Engineer: The surface our binder covers is a mostly helical patch of a thioredoxin domain-containing protein from Rhodospirillales, with leucines and alanines in the middle and lysines and glutamates around them.

The target sequence is MKPFIRLLGAVAALFLVSQTAAAADLSYPIDQVLGKPDAPLTVIEYASTTCPHCATFHKTTLPKFKSEWIETGKAKLIYRDFPTGPRGLSVGASMIAHCAGPDRYFGLLALIMEQQDKWMQSQNPLVELKKLAKLAGMGEDKVDDCLKRQDLANAINERAKDGNEKLGVESTPSLIINGKVVPGAIPYDQLDKALKAASK

The starting minibinder, 79 residues long, is DDFDDQFEVFQEFMYEFFDEYGVDPDDIMDLDPDDAKDYLMDLAKEYGDESFYIMLELVPDDRFEELIDRFREEWRRRQ

Analyst: The binder meets that patch mainly through helices 1 and 4. The structures and binding effects are all a prediction model's estimates, presumably sensible but not measured. Each mutant is built on and compared with the reference, the best design so far.

Engineer: Take the binder mutations Asp5 to Trp, Glu12 to Tyr, Ser51 to His and Pro60 to Asp. The original residues touch target Lys134, Lys118, Gln115 and Arg104, respectively.

Analyst: This mutant is predicted to bind far more weakly, and it cannot be placed reliably on the target. Losing the Glu12 salt bridge may contribute, but the effects can't be separated.

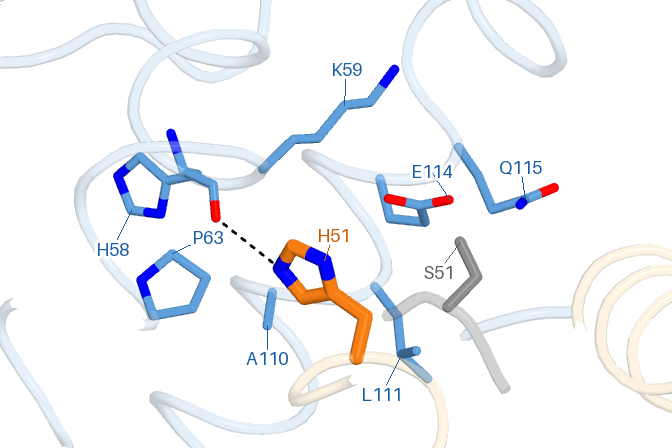
Ser51 to His near target Glu114 and Gln115, with the old side chain gray, the new one orange and target residues blue. The close-ups each come from a single predicted structure, whose polar contacts are dashed; the text goes by what most predictions agree on, which may be fewer bonds.

Engineer: What about Gln6 to Glu with Val9 to Phe, in helix 1? Gln6 hydrogen-bonds to the target backbone at Lys134 and Leu135, and Val9 rests against those two and Lys131.

Analyst: They are expected to reduce affinity sharply. No dependable complex emerges; perhaps a phenyl ring is too large for the valine's space.

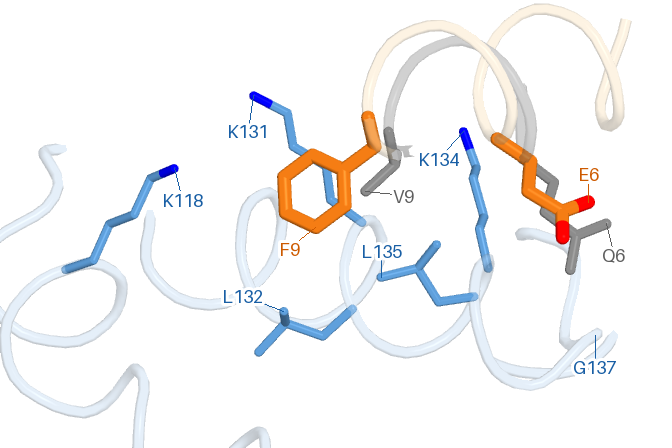
Val9 to Phe and Gln6 to Glu beside target Lys131, Lys134 and Leu135.

Engineer: And Asp5 to Leu with Leu58 to Ile? Asp5 touches target Lys134, while Leu58, in helix 4, sits among target Arg104, Gly107, Leu108, Leu135 and Ala136.

Analyst: The mutant is predicted to bind more weakly. Leu5 still touches Lys134, and Ile58 makes a backbone hydrogen bond to Arg104 but loses Leu108. Isoleucine branches closer to the backbone, which may fit less well here.

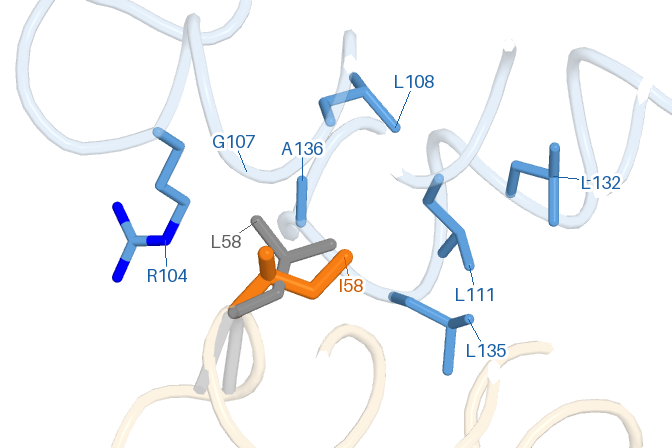
Leu58 to Ile among target Arg104, Gly107, Leu108 and Ala136.

Engineer: Suppose Val9 to Phe, beside target Leu135, comes with Glu57 to Arg. Glu57 forms a salt bridge with target Lys66.

Analyst: Expected affinity falls steeply, and the binding arrangement is uncertain. Arginine could repel Lys66, and the ring could crowd helix 1's contact.

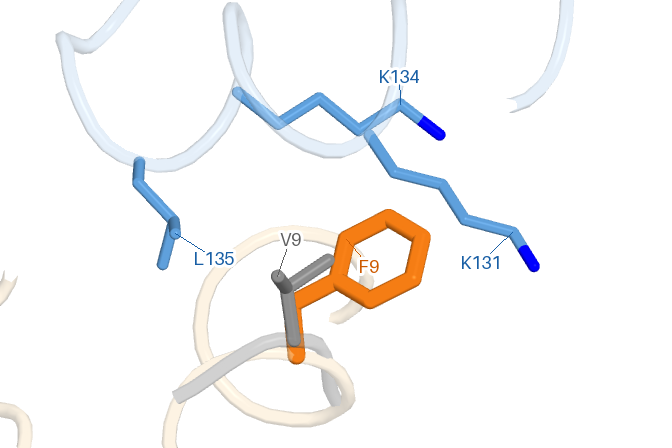
Val9 to Phe facing target Lys131, Lys134 and Leu135.

Engineer: How about Phe10 to Asn, Ile54 to Tyr, Glu57 to Asn and Val59 to Glu? Phe10 and Val59 only graze target Leu135. Ile54 lies against target Gly107, Ala110, Leu111 and Glu114, and Glu57 pairs with Lys66.

Analyst: That binder is predicted to bind much more weakly, with no trustworthy placement. Tyrosine may be too bulky against the target helix, or replacing two hydrophobic residues with polar ones may unsettle the binder's fold.

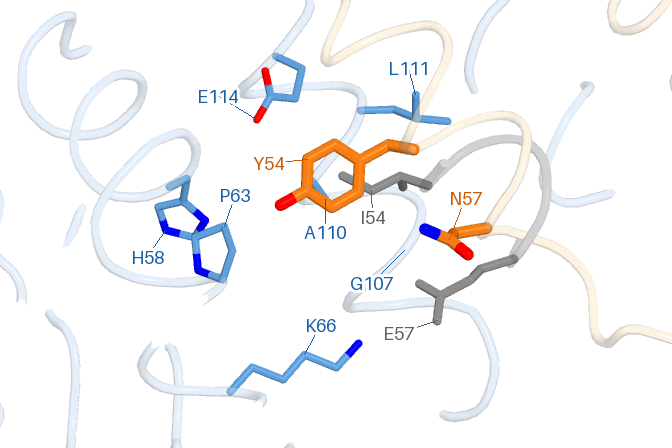
Ile54 to Tyr and Glu57 to Asn near target Lys66, Ala110 and Glu114.

Engineer: Consider Asp5 to Tyr and Glu16 to Trp. Asp5 meets target Lys134, and Glu16 makes a salt bridge with target Lys118.

Analyst: These should greatly reduce affinity, according to the prediction. The contacts are unresolved, but trading two acids for aromatics plausibly costs attraction to the lysines.

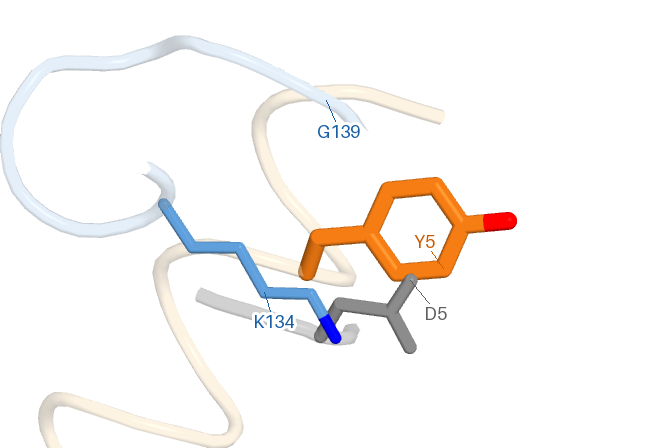
Asp5 to Tyr beside target Lys134 and Gly139.

Engineer: What of Phe13 to Ser with Leu58 to Ile? Phe13 contacts target Leu111, Leu132 and Leu135, and Leu58 covers the area around target Gly107.

Analyst: This one is predicted to bind more weakly. Ser13 has no lasting contact, Ile58 again loses Leu108 and bonds through its backbone to Arg104, and binder Ile54 leaves target Glu114. Both Ile58 mutants fall behind, which casts suspicion on that mutation without isolating it.

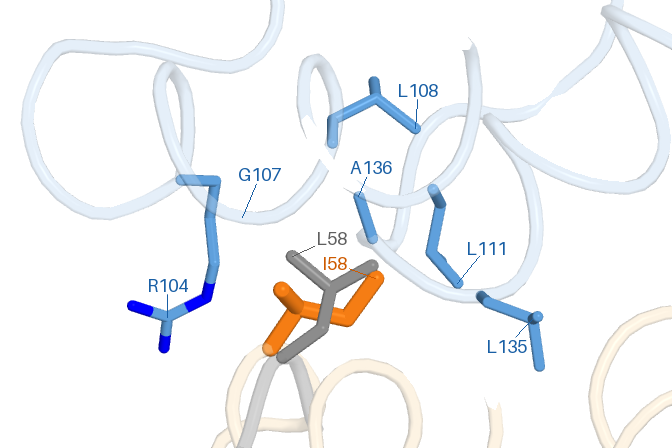
Leu58 to Ile with target Arg104, Gly107, Leu111 and Ala136.

Engineer: Now Asp5 to Leu, Glu12 to Lys, Phe13 to His and Glu16 to Gln. On the target, Asp5 touches Lys134, both glutamates pair with Lys118, and Phe13 meets the leucines.

Analyst: Together they are expected to reduce affinity severely, leaving no credible bound structure. Removing three acids and adding a lysine probably suits this positively charged edge poorly.

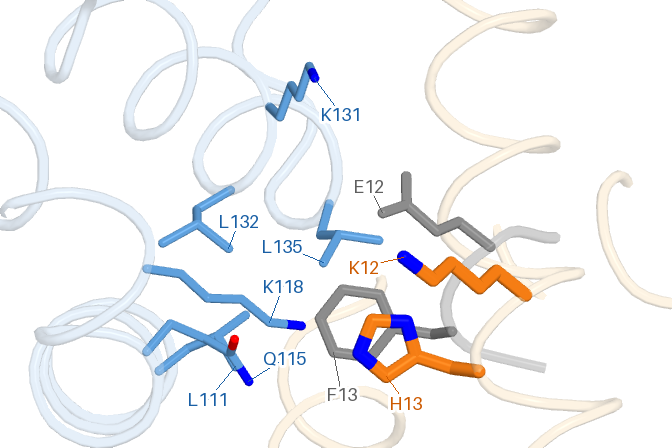
Phe13 to His and Glu12 to Lys near target Lys118, Lys131 and Leu135.

Engineer: And Ser51 to Gly with Ile54 to Met? Ser51 hydrogen-bonds to target Gln115, and Ile54 spans the target helix from Gly107 to Glu114.

Analyst: The prediction has it binding more weakly. The Gly51 backbone bonds to Glu114 instead, and Met54 loses Gly107. Both replacements are more flexible, which might loosen helix 4's fit.

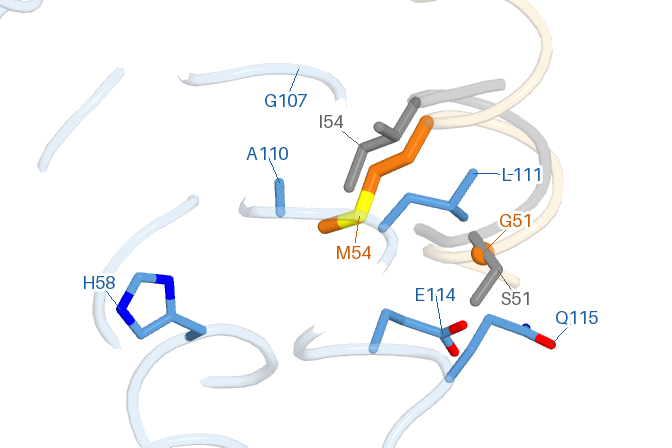
Ile54 to Met and Ser51 to Gly by target Gly107, Glu114 and Gln115.

Engineer: What if Val9 to Phe accompanies Glu50 to Asn? Val9 touches target Lys131, Lys134 and Leu135; Glu50 touches target Pro63 and the like-charged Glu114.

Analyst: It is predicted to bind far more weakly, and its position is unclear. All three Phe9 mutants behave this way, suggesting too little room for the ring.

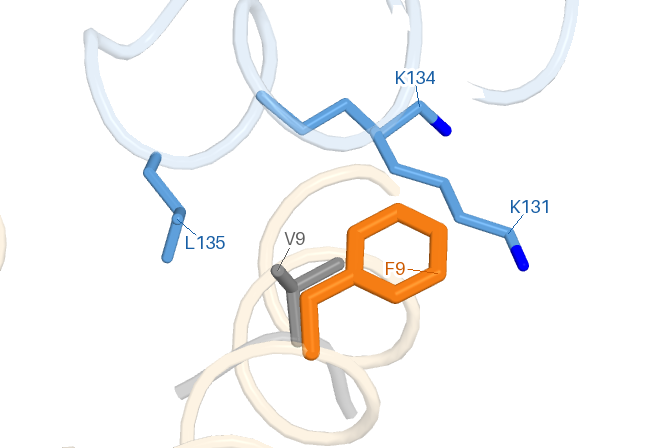
Val9 to Phe against target Lys131, Lys134 and Leu135.

Engineer: Then Val9 to Ala with Phe13 to Glu? Both original residues touch target Leu135, with Val9 also reaching Lys131 and Lys134, and Phe13 reaching Leu111 and Leu132.

Analyst: This mutant is predicted to bind more tightly, and it replaces the starting design as the reference. Ala9 and Glu13 keep only Leu135. Binder Asp2 gains a salt bridge to target Lys142 and a bond to the Gly139 backbone, while hydrogen bonds to target Lys134 and Gln115 disappear. A smaller residue may let helix 1 settle differently, and another acid may suit the nearby lysines.

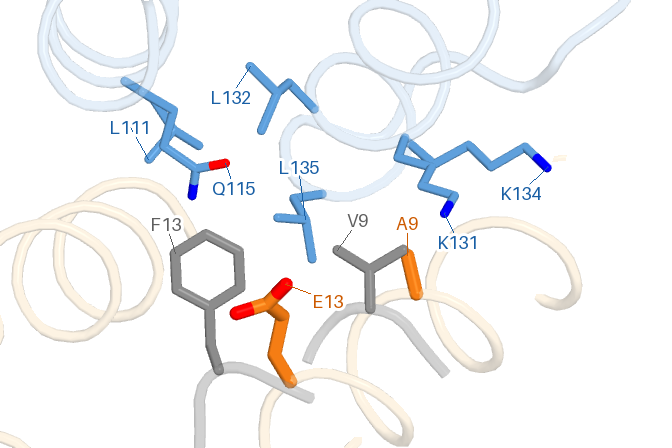
Val9 to Ala and Phe13 to Glu near target Leu111, Lys131 and Leu135.

Engineer: From there, what do Glu50 to Gln and Ile54 to Thr do? Both residues touch target Glu114, and Ile54 also meets Ala110 and Leu111.

Analyst: They are expected to enhance affinity, so both enter the reference. Thr54 keeps those contacts and hydrogen-bonds to Glu114, and Gln50 adds target Pro63. Binder Glu16 and Glu57 regain their salt bridges, although Glu57 nears target Glu71 and Asp2 loses some contact. Neutral hydrogen-bonding side chains seem a good match for the acidic Glu114.

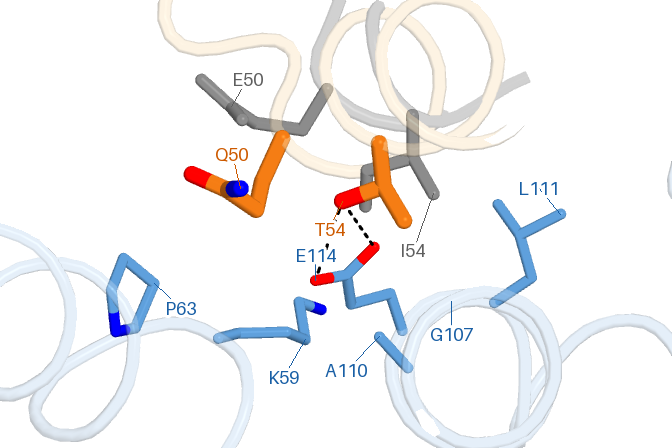
Ile54 to Thr and Glu50 to Gln by target Pro63, Leu111 and Glu114.

Engineer: How about Gln50 to Lys and Ser51 to Leu? Gln50 lies against target Pro63 and Glu114, and in this reference Ser51 hydrogen-bonds to target Gln115.

Analyst: The result is predicted to bind much more weakly. Lys50 retains only Glu114, and Leu51 touches Gln115 without bonding. Binder Thr54 loses Glu114, and Glu16 loses its salt bridge. The disrupted polar contacts apparently outweigh any attraction from the lysine.

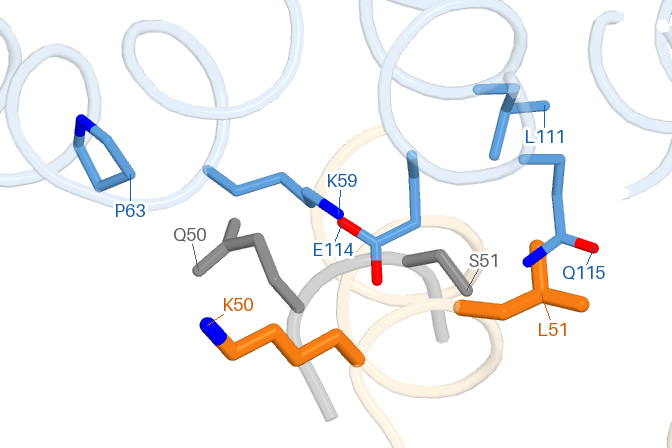
Gln50 to Lys and Ser51 to Leu near target Pro63, Glu114 and Gln115.

Engineer: Take Asp2 to Glu, Asp5 to Glu, Asp26 to Glu and Met29 to Ala. Asp2 just brushes target Gly137, Gly139 and Lys142, and Asp5 touches Lys134. The other two, in helix 2, have no stable target contact.

Analyst: This set is expected to enhance affinity, and the mutant becomes the reference. Glu2 forms a salt bridge with Lys142, and Glu5 keeps Lys134 while bonding to the backbone of target Glu140. Glutamate's longer reach is a likely reason, though Glu26 and Ala29, still off the interface, could help indirectly.

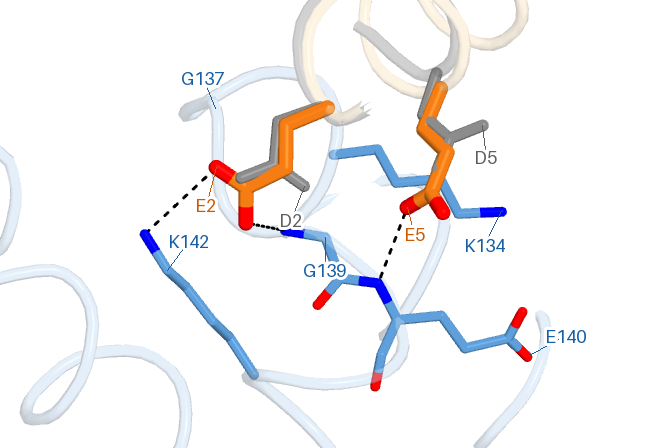
Asp2 to Glu and Asp5 to Glu beside target Lys134, Glu140 and Lys142.

Engineer: And Glu5 to Phe with Leu58 to Arg? Glu5 holds target Lys134 and Glu140, and Leu58 rests on target Arg104, Gly107 and Ala136.

Analyst: A large reduction in affinity is expected, with no reliable geometry. Phenylalanine cannot make Glu5's side-chain hydrogen bond, and Arg58 would presumably face repulsion from Arg104.

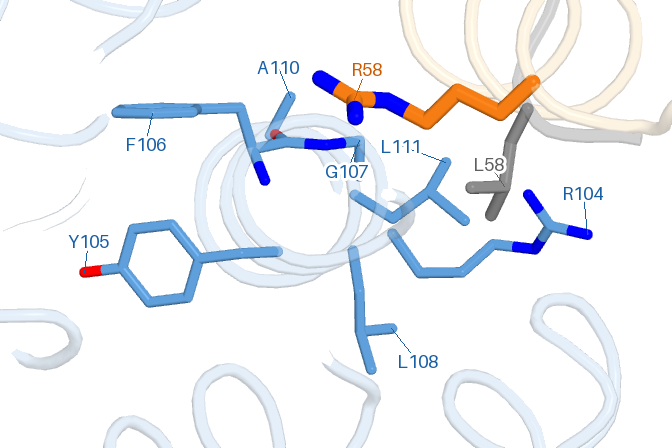
Leu58 to Arg, laid onto the earlier design's pose, near target Arg104, Gly107 and Leu108.

Engineer: What about Tyr53 to Lys in helix 4 and Glu73 to Arg in helix 5? Neither residue consistently touches the target.

Analyst: Predicted affinity is essentially unchanged, so the reference stays. The new side chains also stay off the target. Binder Glu57 is no longer close to target Glu71, with no evident benefit.

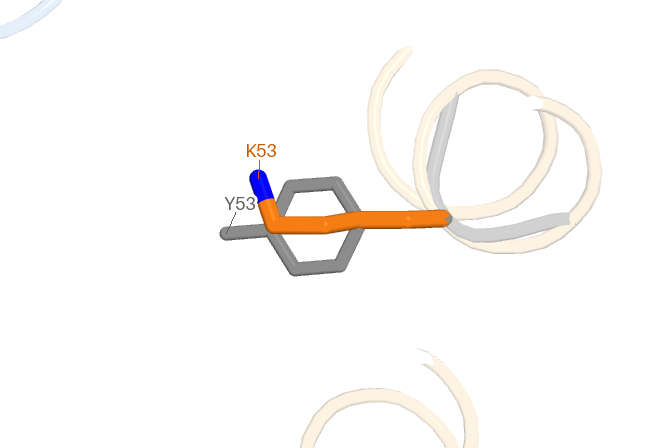
Tyr53 to Lys, with no target residue close enough to be drawn.

Engineer: Which design is best overall?

Analyst: The one carrying Asp2 to Glu, Asp5 to Glu, Val9 to Ala, Phe13 to Glu, Asp26 to Glu, Met29 to Ala, Glu50 to Gln and Ile54 to Thr. It is predicted to bind far more tightly than the start, with a confidently modelled interface.

Its sequence is DEFDEQFEAFQEEMYEFFDEYGVDPEDIADLDPDDAKDYLMDLAKEYGDQSFYTMLELVPDDRFEELIDRFREEWRRRQ

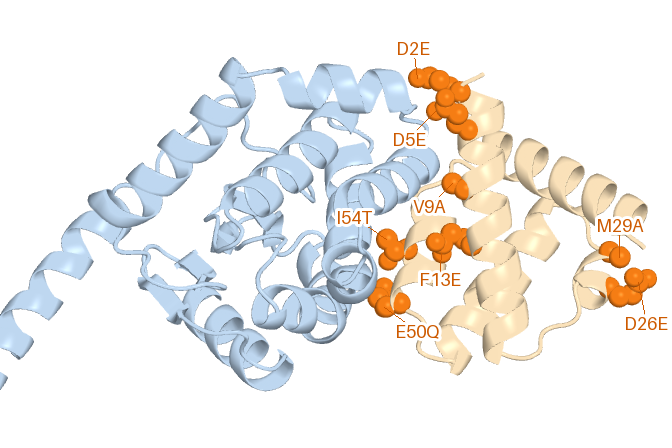
The whole final complex, with the target pale blue, the binder pale orange and side chains that differ from the start as orange spheres.

Engineer: So what does this target want from a binder?

Analyst: The predictions favor an acidic helix 1, with binder Glu2, Glu5, Glu12 and Glu16 meeting target Lys142, Lys134, Lys131 and Lys118, respectively. Binder Gln6, a small Ala9, Glu13 and Met55 surround target Leu135, and Glu13 also hydrogen-bonds to target Gln115, so position 13 need not be aromatic.

On helix 4, they favor neutral polar Gln50, Ser51 and Thr54 around target Glu114, an acid at 57 for target Lys66, and leucine at 58 against target Gly107. They disfavor mutants with aromatics at binder positions 5, 9 or 54, fewer acids on helix 1, or positive charges at 50, 57 or 58. Because the mutations always come in groups, each single-position preference remains an inference.